# An antibody Fv against the UPF0122 protein M2095_000922

A phenylalanine on one of the target's helices is the landmark of this site, with every heavy-chain CDR of the starting antibody resting against it. The target is the UPF0122 protein M2095_000922 from Erysipelotrichaceae, and the site also takes in its N-terminus, an aspartate-rich helix and an acidic loop.

Target sequence: MRKSFDDINTYLDFYEDLLTDKQREIMNEYYREDYSLAEIAENRGISRSAVSDNIKRVTKILEDYEKKLHLLKKFQVRQTLYEKLADEHANIKEIQKKLKESEIENYE

Starting Fv: VH: QVQLQESGPGLVKPSQTLSLTCSFSGFSFSLTFASEGWIRQPSGKGLEWLAHIRWNGHKSYNPSLKSRLTISKDTSKNQVSLKITSVTAADTAVYFCAHYNVNIWGAQYWGQGTLVTVSS VL: DIQMTQSTSSLSASVGDRVTITCRASQSVSGFVNWYQQKPGKAVKLLIYYSSKLQSGVPSRFSGSGSGTDYTLTISSLQQEDFATYFCQQRLMRPKTFGQGTKLEIK

Backbone model:
């Protein structure tokens, strides 16, 4: 398990609309509504292992979306820069430059 | 500089609802892009994570306490609130609010804490 | 729930000493461990996140290491202001459990 609970919830914030309805519902039940694997399995009439496998597969899908789209990475960069703007001695020109750079997509 | 201050009732009777408020100051992008949480510490004991609310309104709770907890955010007042229903003596603790940065997912800023005692 | 165990509740040391505080998780937490410092009358301070990353504004004498279930906080040369209680926390899964704390006292 290479991603924390908060990481997966944050991926869902950005990417849940790209999931199928079933995938999104299972992820929301587990990560947002605090259902156990057993509860999800019972409600959906499938095994606990099938629920676990589904969650792992969707997590991989979310990771692949971030690898391609970088929405979380870009958001994190902007949040760091917003916090620097609160500093009385902030270098406004440097922050403006970094904000502009954060919006430029650079694919190899 | 970000500052957080908890406000609570001090004393609450068993079976009642405990209400806590955290007020934020000194933060230009206060609750819009931040995550806020609550941690408590019973006297002479360790810290217990209770809940957090994310910038988009999504909530997470300690599963053992979920049925009794409600976290909410009022961005117009720069406040985050926690309610705990049906309190017992086990809920006596110092209650802290904390601010989380999405880059590090750690409680970066904490309030000083407010003591709540549950006693008949 | 993942339990975090700090087996030492109190540790005595002198200014200038190298101090190591340990934390063990009941299952692997994959490096998702934070370290906090608590002093009476002051706000709790984040020292280390993701097991080894130093929080901004924290002196370089603080360091963290570990993997799997075993994590450490090290203070390379103890200063007067470092006497405090130190907590580890895992943030891999809910609840985001804390260790019981290790109080660092003047010898």
């Amino acid at each position: 398990m290479r991603k924390s609970f908060d990481d997966i919830n944050t991926y869902l914030d950005f990417y849940e609309d790209l999931l199928t309805d079933k995938q999104r519902e299972i992820m929301n039940e587990y990560y947002r509504e605090d259902y156990s694997l057993a509860e999800i399995a019972e409600n959906r009439g499938i095994s606990r292992s099938a629920v676990s496998d589904n969650i792992k597969r969707v997590t991989k899908i979310l990771e692949d979306y971030e690898k391609k789209l970088h929405l979380l990475k870009k958001f994190q960069v902007r949040q760091t820069l917003y916090e620097k703007l609160a500093d009385e001695h902030a270098n406004i020109k440097e922050i403006q430059k970094k904000l502009k750079e954060s919006e430029i997509e650079n694919y190899e | 500089q970000v500052q957080l201050q908890e406000s609570g009732p001090g004393l609450v009777k068993p079976s009642q609802t405990l209400s806590l408020t955290c007020s934020f100051s000194g933060f230009s992008f206060s609750l819009t892009f931040a995550s806020e949480g609550w941690i408590r510490q019973p006297s002479g004991k360790g810290l217990e994570w209770l809940a957090h609310i994310r910038w988009n309104g999504h909530k997470s709770y300690n599963p053992s306490l979920k049925s009794r907890l409600t976290i909410s955010k009022d961005t117009s007042k720069n406040q985050v609130s926690l309610k705990i229903t049906s309190v017992t003596a086990a809920d006596t603790a110092v209650y802290f609010c904390a601010h989380y940065n999405v880059n590090i997912w750690g409680a970066q800023y904490w309030g000083q804490g407010t003591l709540v005692t549950v006693s008949s | 729930d993942i339990q975090m165990t700090q087996s030492t509740s109190s540790l005595s040391a002198s200014v200038g000493d190298r101090v190591t505080i340990t934390c063990r998780a009941s299952q692997s937490v994959s490096g998702f461990v934070n370290w906090y410092q608590q002093k009476p009358g002051k706000a709790v301070k984040l020292l280390i996140y993701y097991s080894s990353k130093l929080q901004s504004g924290v002196p370089s004498r603080f360091s963290g290491s570990g993997s799997g279930t075993d994590y450490t906080l090290t203070i390379s040369s103890l200063q007067q202001e470092d006497f405090a209680t130190y907590f580890c926390q895992q943030r891999l899964m809910r609840p985001k459990t804390f260790g019981q704390g290790t109080k660092l006292e003047i010898k």

All structures here are predicted, and the binding outcomes are computed from them rather than measured. Antibody residues carry H: or L: for the heavy or light chain and are numbered sequentially along each; target residues have no prefix. Each mutant is made from, and compared with, the baseline, meaning the best design so far.

## The heavy-chain loops around Asp13 and Phe75

The first mutant combines H:His52 to Arg, H:His58 to Tyr and H:Asn103 to Asp, and predicted binding is weaker. In the baseline, H:His52 grazes Asp6, H:His58 lies against Arg32, and H:Asn103 touches Gln76 and hydrogen-bonds to Thr80. The mutant cannot be placed reliably on the target, so the cause stays open.

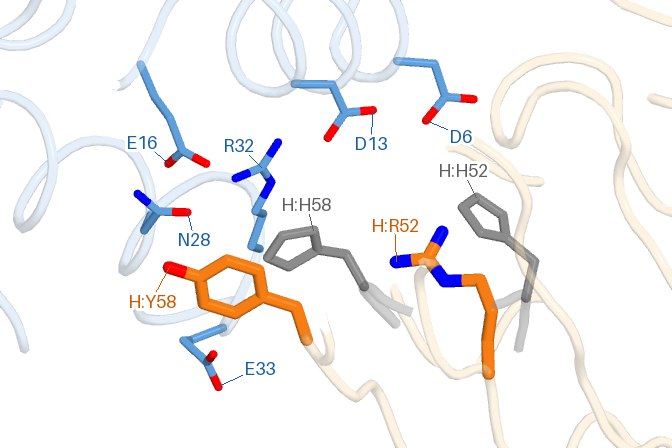
H:His58 to Tyr and H:His52 to Arg near Asp6, Asp13 and Arg32, with old side chains gray, new ones orange and target residues blue. Dashes in these pictures mark polar contacts in a single prediction; only those that persist from model to model count as bonds in the text.

Changing H:His58 to Tyr, H:Asn101 to Ser and H:Asn103 to Phe is predicted to be tolerated. The tyrosine stays on Arg32, and the serine gives up a marginal contact with Glu83. H:Phe103 exchanges the Thr80 hydrogen bond for broader packing across Leu72, Phe75, Gln76 and Gln79. With no net gain, the baseline stands.

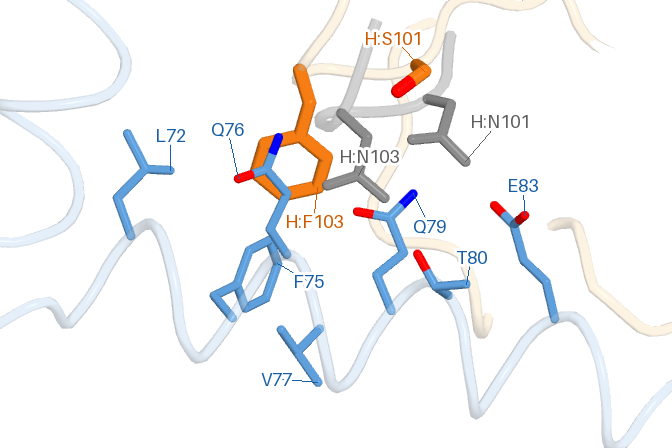
H:Asn103 to Phe and H:Asn101 to Ser beside Phe75, Gln76, Gln79 and Thr80.

H:Trp55 to Tyr, alone, leaves predicted binding about the same. The indole's packing on Phe75 gives way to a hydrogen bond with Asp13, plausibly an even trade of nonpolar contact for polar.

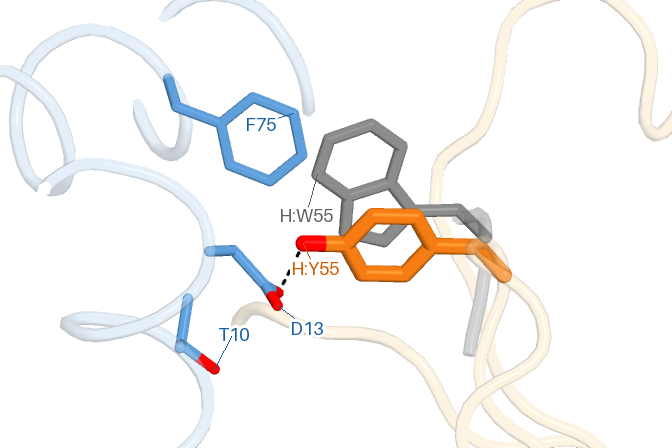
H:Trp55 to Tyr with Thr10, Asp13 and Phe75.

Together, H:Phe33 to Pro, H:Asn56 to Lys and H:His58 to Tyr are predicted to be neutral. Proline keeps the contacts with Phe75 and Gln79. Where the asparagine hydrogen-bonds to Asp13, the lysine bonds to that residue's backbone and forms a salt bridge with Glu16, while the tyrosine bonds to Glu16 and Arg32. These polar links may only repay the cost of displacing water.

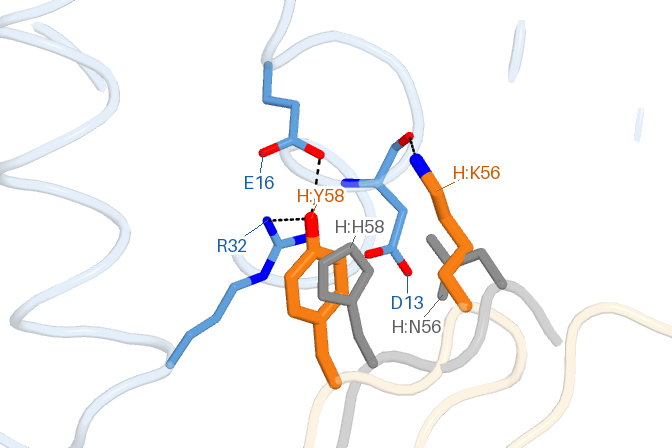
H:His58 to Tyr and H:Asn56 to Lys with Asp13, Glu16 and Arg32.

With H:Phe29 to Lys, H:Arg54 to Phe and L:Arg94 to Leu, predicted binding hardly moves. Neither residue at H:29 holds the target steadily. H:Phe54 and L:Leu94 preserve packing on Asn9 and Phe5, respectively, but lose the salt bridges to Asp13 and Asp34. Compensation may come from removing a positive charge near Arg32, or from new H:His58 hydrogen bonds to Asp13 and Arg32.

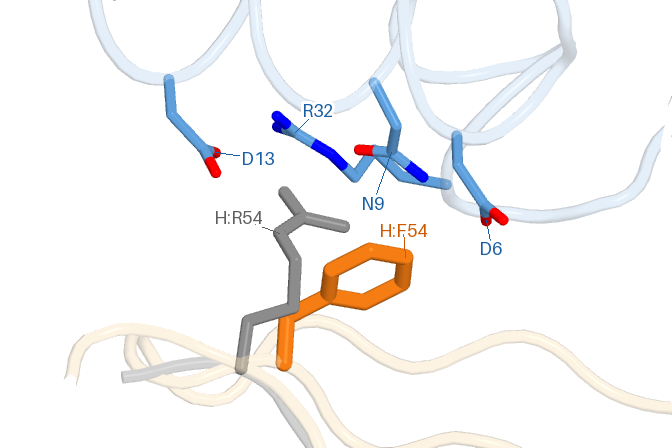
H:Arg54 to Phe among Asp6, Asn9, Asp13 and Arg32.

By itself, H:Phe33 to Pro is predicted to be tolerated. The smaller ring still meets Phe75 and Gln79, suggesting that this contact does not require an aromatic group. The starting design remains the baseline.

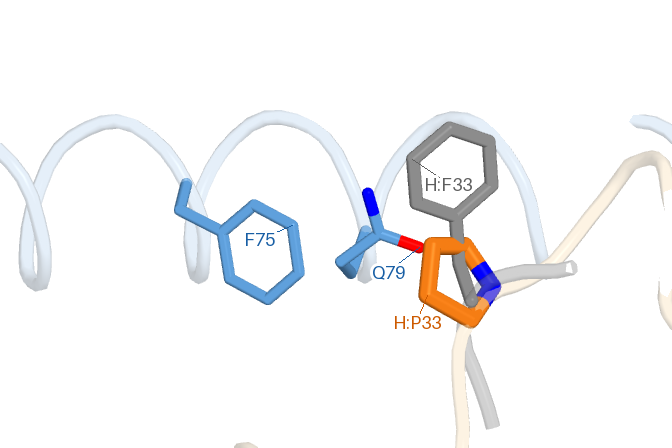
H:Phe33 to Pro beside Phe75 and Gln79.

## The light chain and the target's N-terminus

The combination of H:Phe29 to Leu, L:Ser30 to Met and L:Leu92 to Ile is predicted to be damaging. Of the original residues, only L:Leu92 engages the target steadily, through a main-chain hydrogen bond with Phe5. A beta-branched isoleucine might disturb that pairing, but the mutant's model is too uncertain to tell.

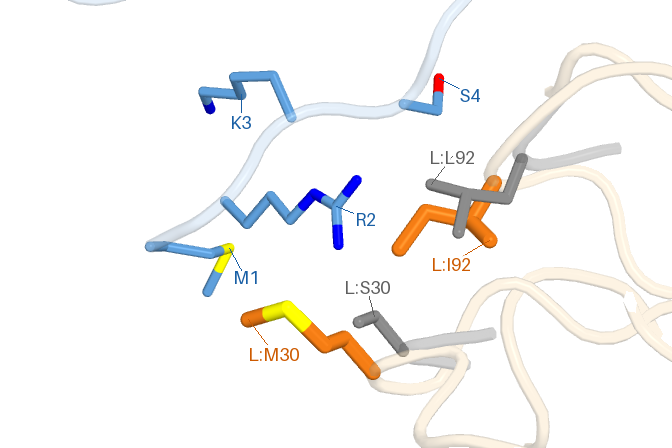
L:Leu92 to Ile and L:Ser30 to Met near Met1, Arg2, Lys3 and Ser4.

The combination of L:Ser30 to Asp, L:Phe32 to Tyr and L:Leu92 to Phe is predicted to be advantageous, and becomes the baseline. The aspartate gives a previously idle position a salt bridge to Arg2. The tyrosine still covers Lys3 and Ser4, and adds hydrogen bonds to Asp7 and the Arg2 backbone. L:Phe92 retains the main-chain bond with Phe5 while laying its ring along Arg2, Lys3 and Ser4, and nearby L:Arg91 pairs with Asp7. An acid and flat rings seem well matched to this basic segment, though their individual shares are unknown.

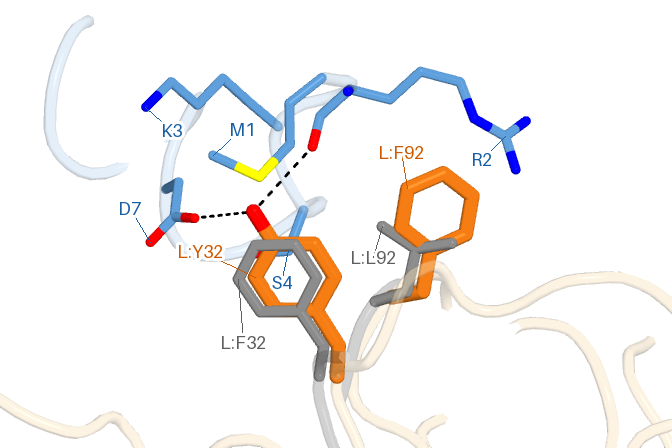
L:Phe32 to Tyr and L:Leu92 to Phe with Arg2, Lys3, Ser4 and Asp7.

Next come H:Trp55 to Tyr, H:Trp105 to Gln and L:Arg94 to Pro, and predicted binding is stronger. H:Tyr55 again swaps Phe75 for Asp13, and the glutamine loses the tryptophan's packing on Asp6. The proline stays against Phe5 without the arginine's salt bridge to Asp34, which now pairs with H:Lys66. These contacts do not readily explain the gain, although proline may stiffen its loop. All three mutations are carried forward.

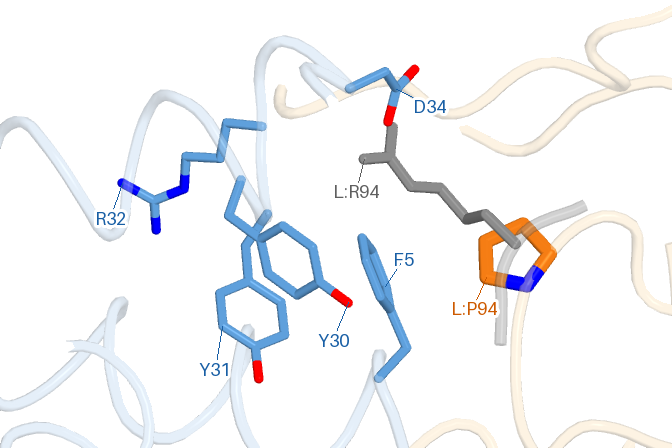
L:Arg94 to Pro with Phe5, Tyr30, Tyr31 and Asp34.

## CDR-H2 and CDR-H3 against the helices

H:Arg54 to Asn makes little difference to predicted binding and is not kept. The arginine hydrogen-bonds to Thr10 and forms a salt bridge with Asp13, whereas the shorter asparagine scarcely reaches Asp13. As with phenylalanine here, the salt bridge looks dispensable.

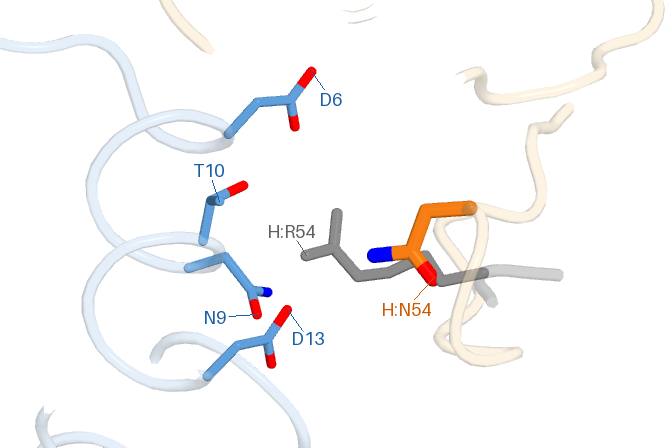
H:Arg54 to Asn near Asn9, Thr10 and Asp13.

Mutating H:His58 to Tyr, H:Val102 to Leu and H:Asn103 to Phe strengthens predicted binding, giving a new baseline. The tyrosine remains on Arg32. Position H:102 moves from Phe75 and Gln79 to Asp6, and H:Phe103 covers the vacated patch as well as Gln76. Elsewhere, H:Tyr61 and H:Lys66 gain hydrogen bonds to Asp34, and H:Gln105 to Ser4. The same tyrosine and phenylalanine appear in an earlier neutral mutant, so the benefit may depend on the leucine or on the changed background.

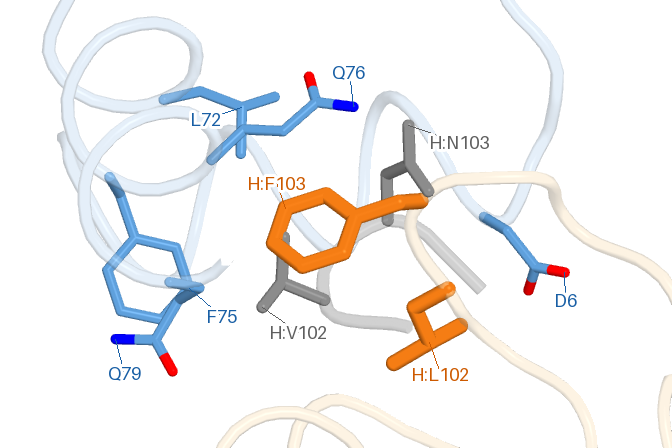
H:Asn103 to Phe and H:Val102 to Leu with Asp6, Phe75, Gln76 and Gln79.

H:Asn56 to Lys is predicted to be tolerated, without improving on the baseline. The lysine rests against Asp13 in place of the asparagine's hydrogen bond, while H:Phe33 slips off Thr10 and H:Leu102 off Asp6. Placing opposite charges together does not guarantee a salt bridge.

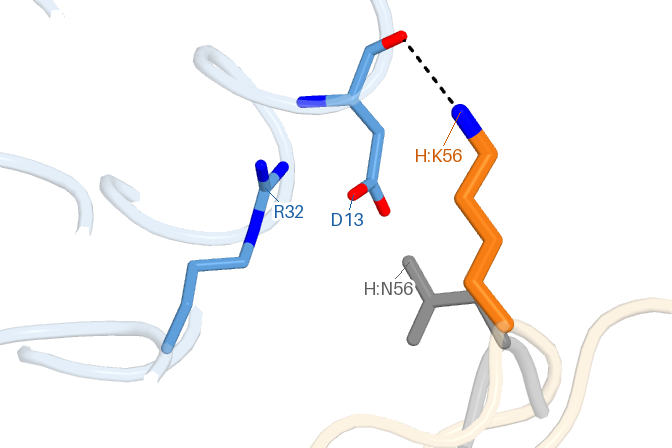
H:Asn56 to Lys beside Asp13 and Arg32.

## CDR-L3 beside Ser4

L:Arg91 to Val is predicted to be advantageous and joins the baseline. Both side chains only brush Ser4 in this background, so direct contacts do not account for the result. Perhaps a compact, uncharged residue is easier to accommodate than an arginine that has no salt bridge to the target.

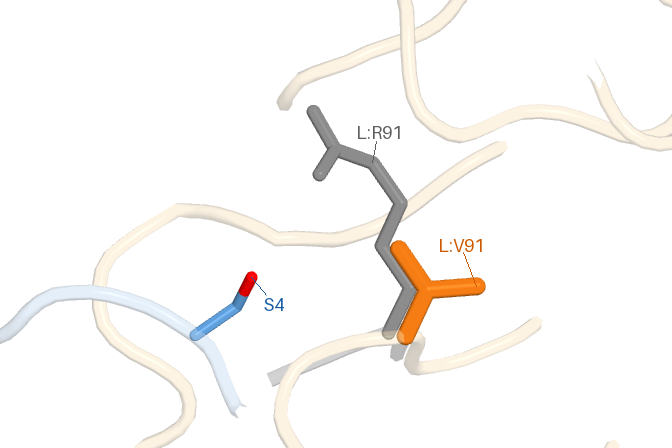
L:Arg91 to Val next to Ser4.

## The heavy-chain rim and CDR-H3

For H:Phe29 to Ser, H:Tyr58 to Gln and H:Tyr61 to Gln, predicted binding is weaker. By now H:Phe29 sits against Tyr82, a contact that serine loses. H:Gln58 still meets Arg32, but H:Gln61 lacks the backbone hydrogen bond to Asp34, and the bond between H:Tyr100 and Asp6 also disappears. Removing these rings may loosen the fit, though no single mutation can be blamed.

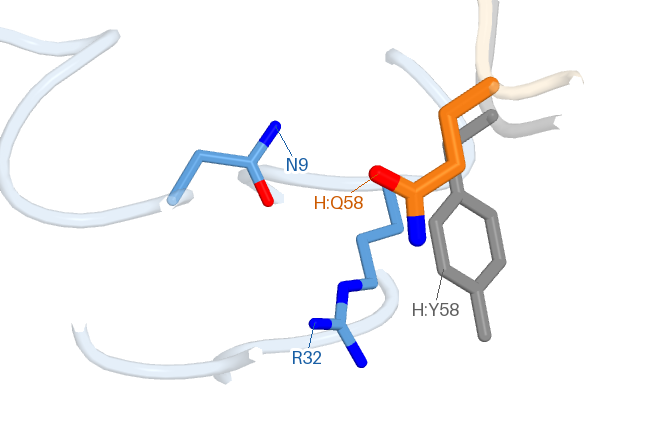
H:Tyr58 to Gln with Asn9 and Arg32.

Replacing H:Ser30 with His is predicted to be neutral, and the serine stays. Its contact with Glu83 is lost while H:Arg54 gains a hydrogen bond to Thr10, so the rim contact appears minor or easily offset.

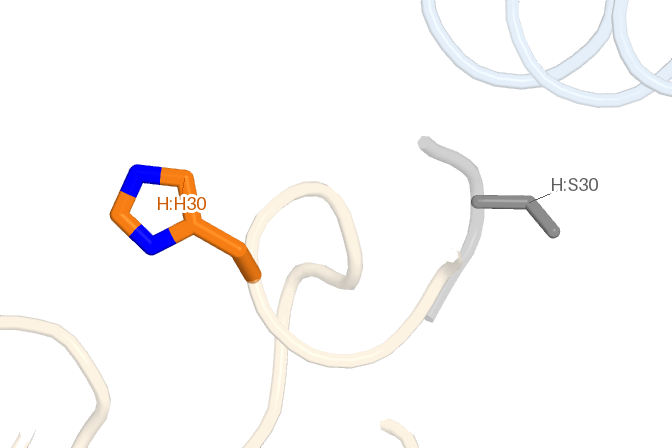
H:Ser30 to His, with the old binder laid onto the new pose and no target residue close enough to draw.

Introducing H:Ser30 to Glu, H:Leu102 to Arg and H:Gln105 to Arg is predicted to be severely damaging. The glutamate loses contact with Glu83, possibly through repulsion, and H:Arg102 leaves Asp6 without finding another partner. H:Arg105 forms a salt bridge with Asp7, but replaces a glutamine that now hydrogen-bonds to Ser4 and Asp7 and lies against Asp6. H:Tyr100 lets go of Asp6 too. A plausible reading is that close fit around this aspartate matters more than complementary charge.

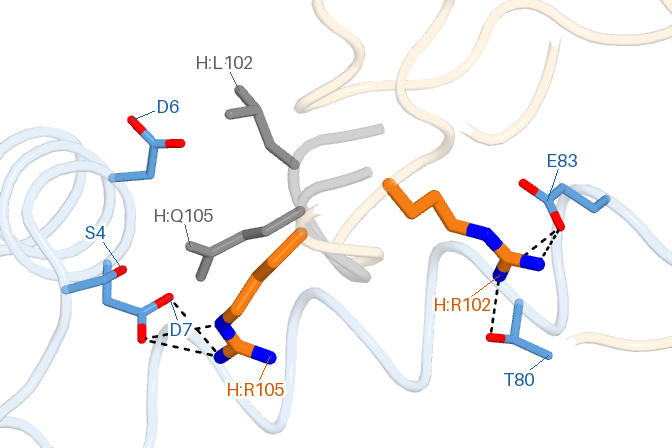
H:Gln105 to Arg and H:Leu102 to Arg with Ser4, Asp6, Asp7 and Glu83.

## The interface as a whole

The best design is the baseline reached with L:Arg91 to Val. Its interface is confidently modelled, and its predicted binding is far stronger than the starting design's. It carries H:Tyr55, H:Tyr58, H:Leu102, H:Phe103 and H:Gln105, with L:Asp30, L:Tyr32, L:Val91, L:Phe92 and L:Pro94.

Final Fv: VH: QVQLQESGPGLVKPSQTLSLTCSFSGFSFSLTFASEGWIRQPSGKGLEWLAHIRYNGYKSYNPSLKSRLTISKDTSKNQVSLKITSVTAADTAVYFCAHYNLFIQGAQYWGQGTLVTVSS VL: DIQMTQSTSSLSASVGDRVTITCRASQSVDGYVNWYQQKPGKAVKLLIYYSSKLQSGVPSRFSGSGSGTDYTLTISSLQQEDFATYFCQQVFMPPKTFGQGTKLEIK

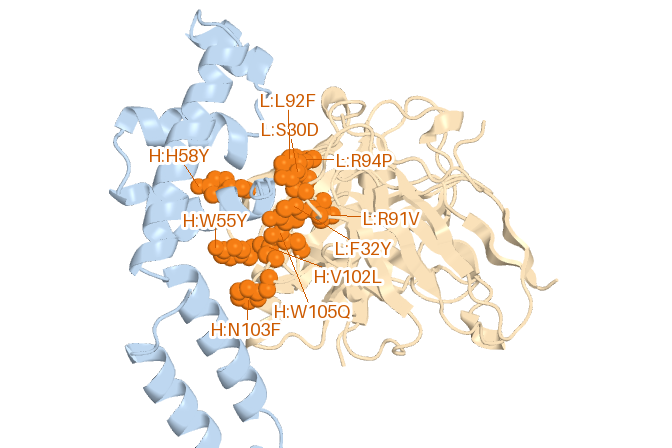
The whole final complex, with the target pale blue, the binder pale orange and side chains that differ from the start as orange spheres.

At the target's N-terminus, the predictions favor an acid at L:30 for Arg2, a hydrogen-bonding ring at L:32 for Ser4 and Asp7, and an aromatic at L:92 that preserves the main-chain pairing with Phe5. Proline at L:94 also rests on Phe5. Valine is preferred to arginine at L:91, the only gain traced to a single mutation.

On the helices, they favor an aromatic at H:103 over Phe75, Gln76 and Gln79, and a snug surround for Asp6 from uncharged H:Tyr100, H:Leu102 and H:Gln105, with L:Lys96 supplying the countercharge. Neutral hydrogen-bond donors at H:55 and H:56 suit Asp13. At the edges, rings at H:29 and H:58 meet Tyr82 and Arg32, while H:Lys66 and the H:Tyr61 backbone hold Asp34.

The predictions argue against stripping the edge aromatics together, and against adding positive charge simply because the site is rich in aspartate: no mutant that introduces an arginine or lysine improves predicted binding.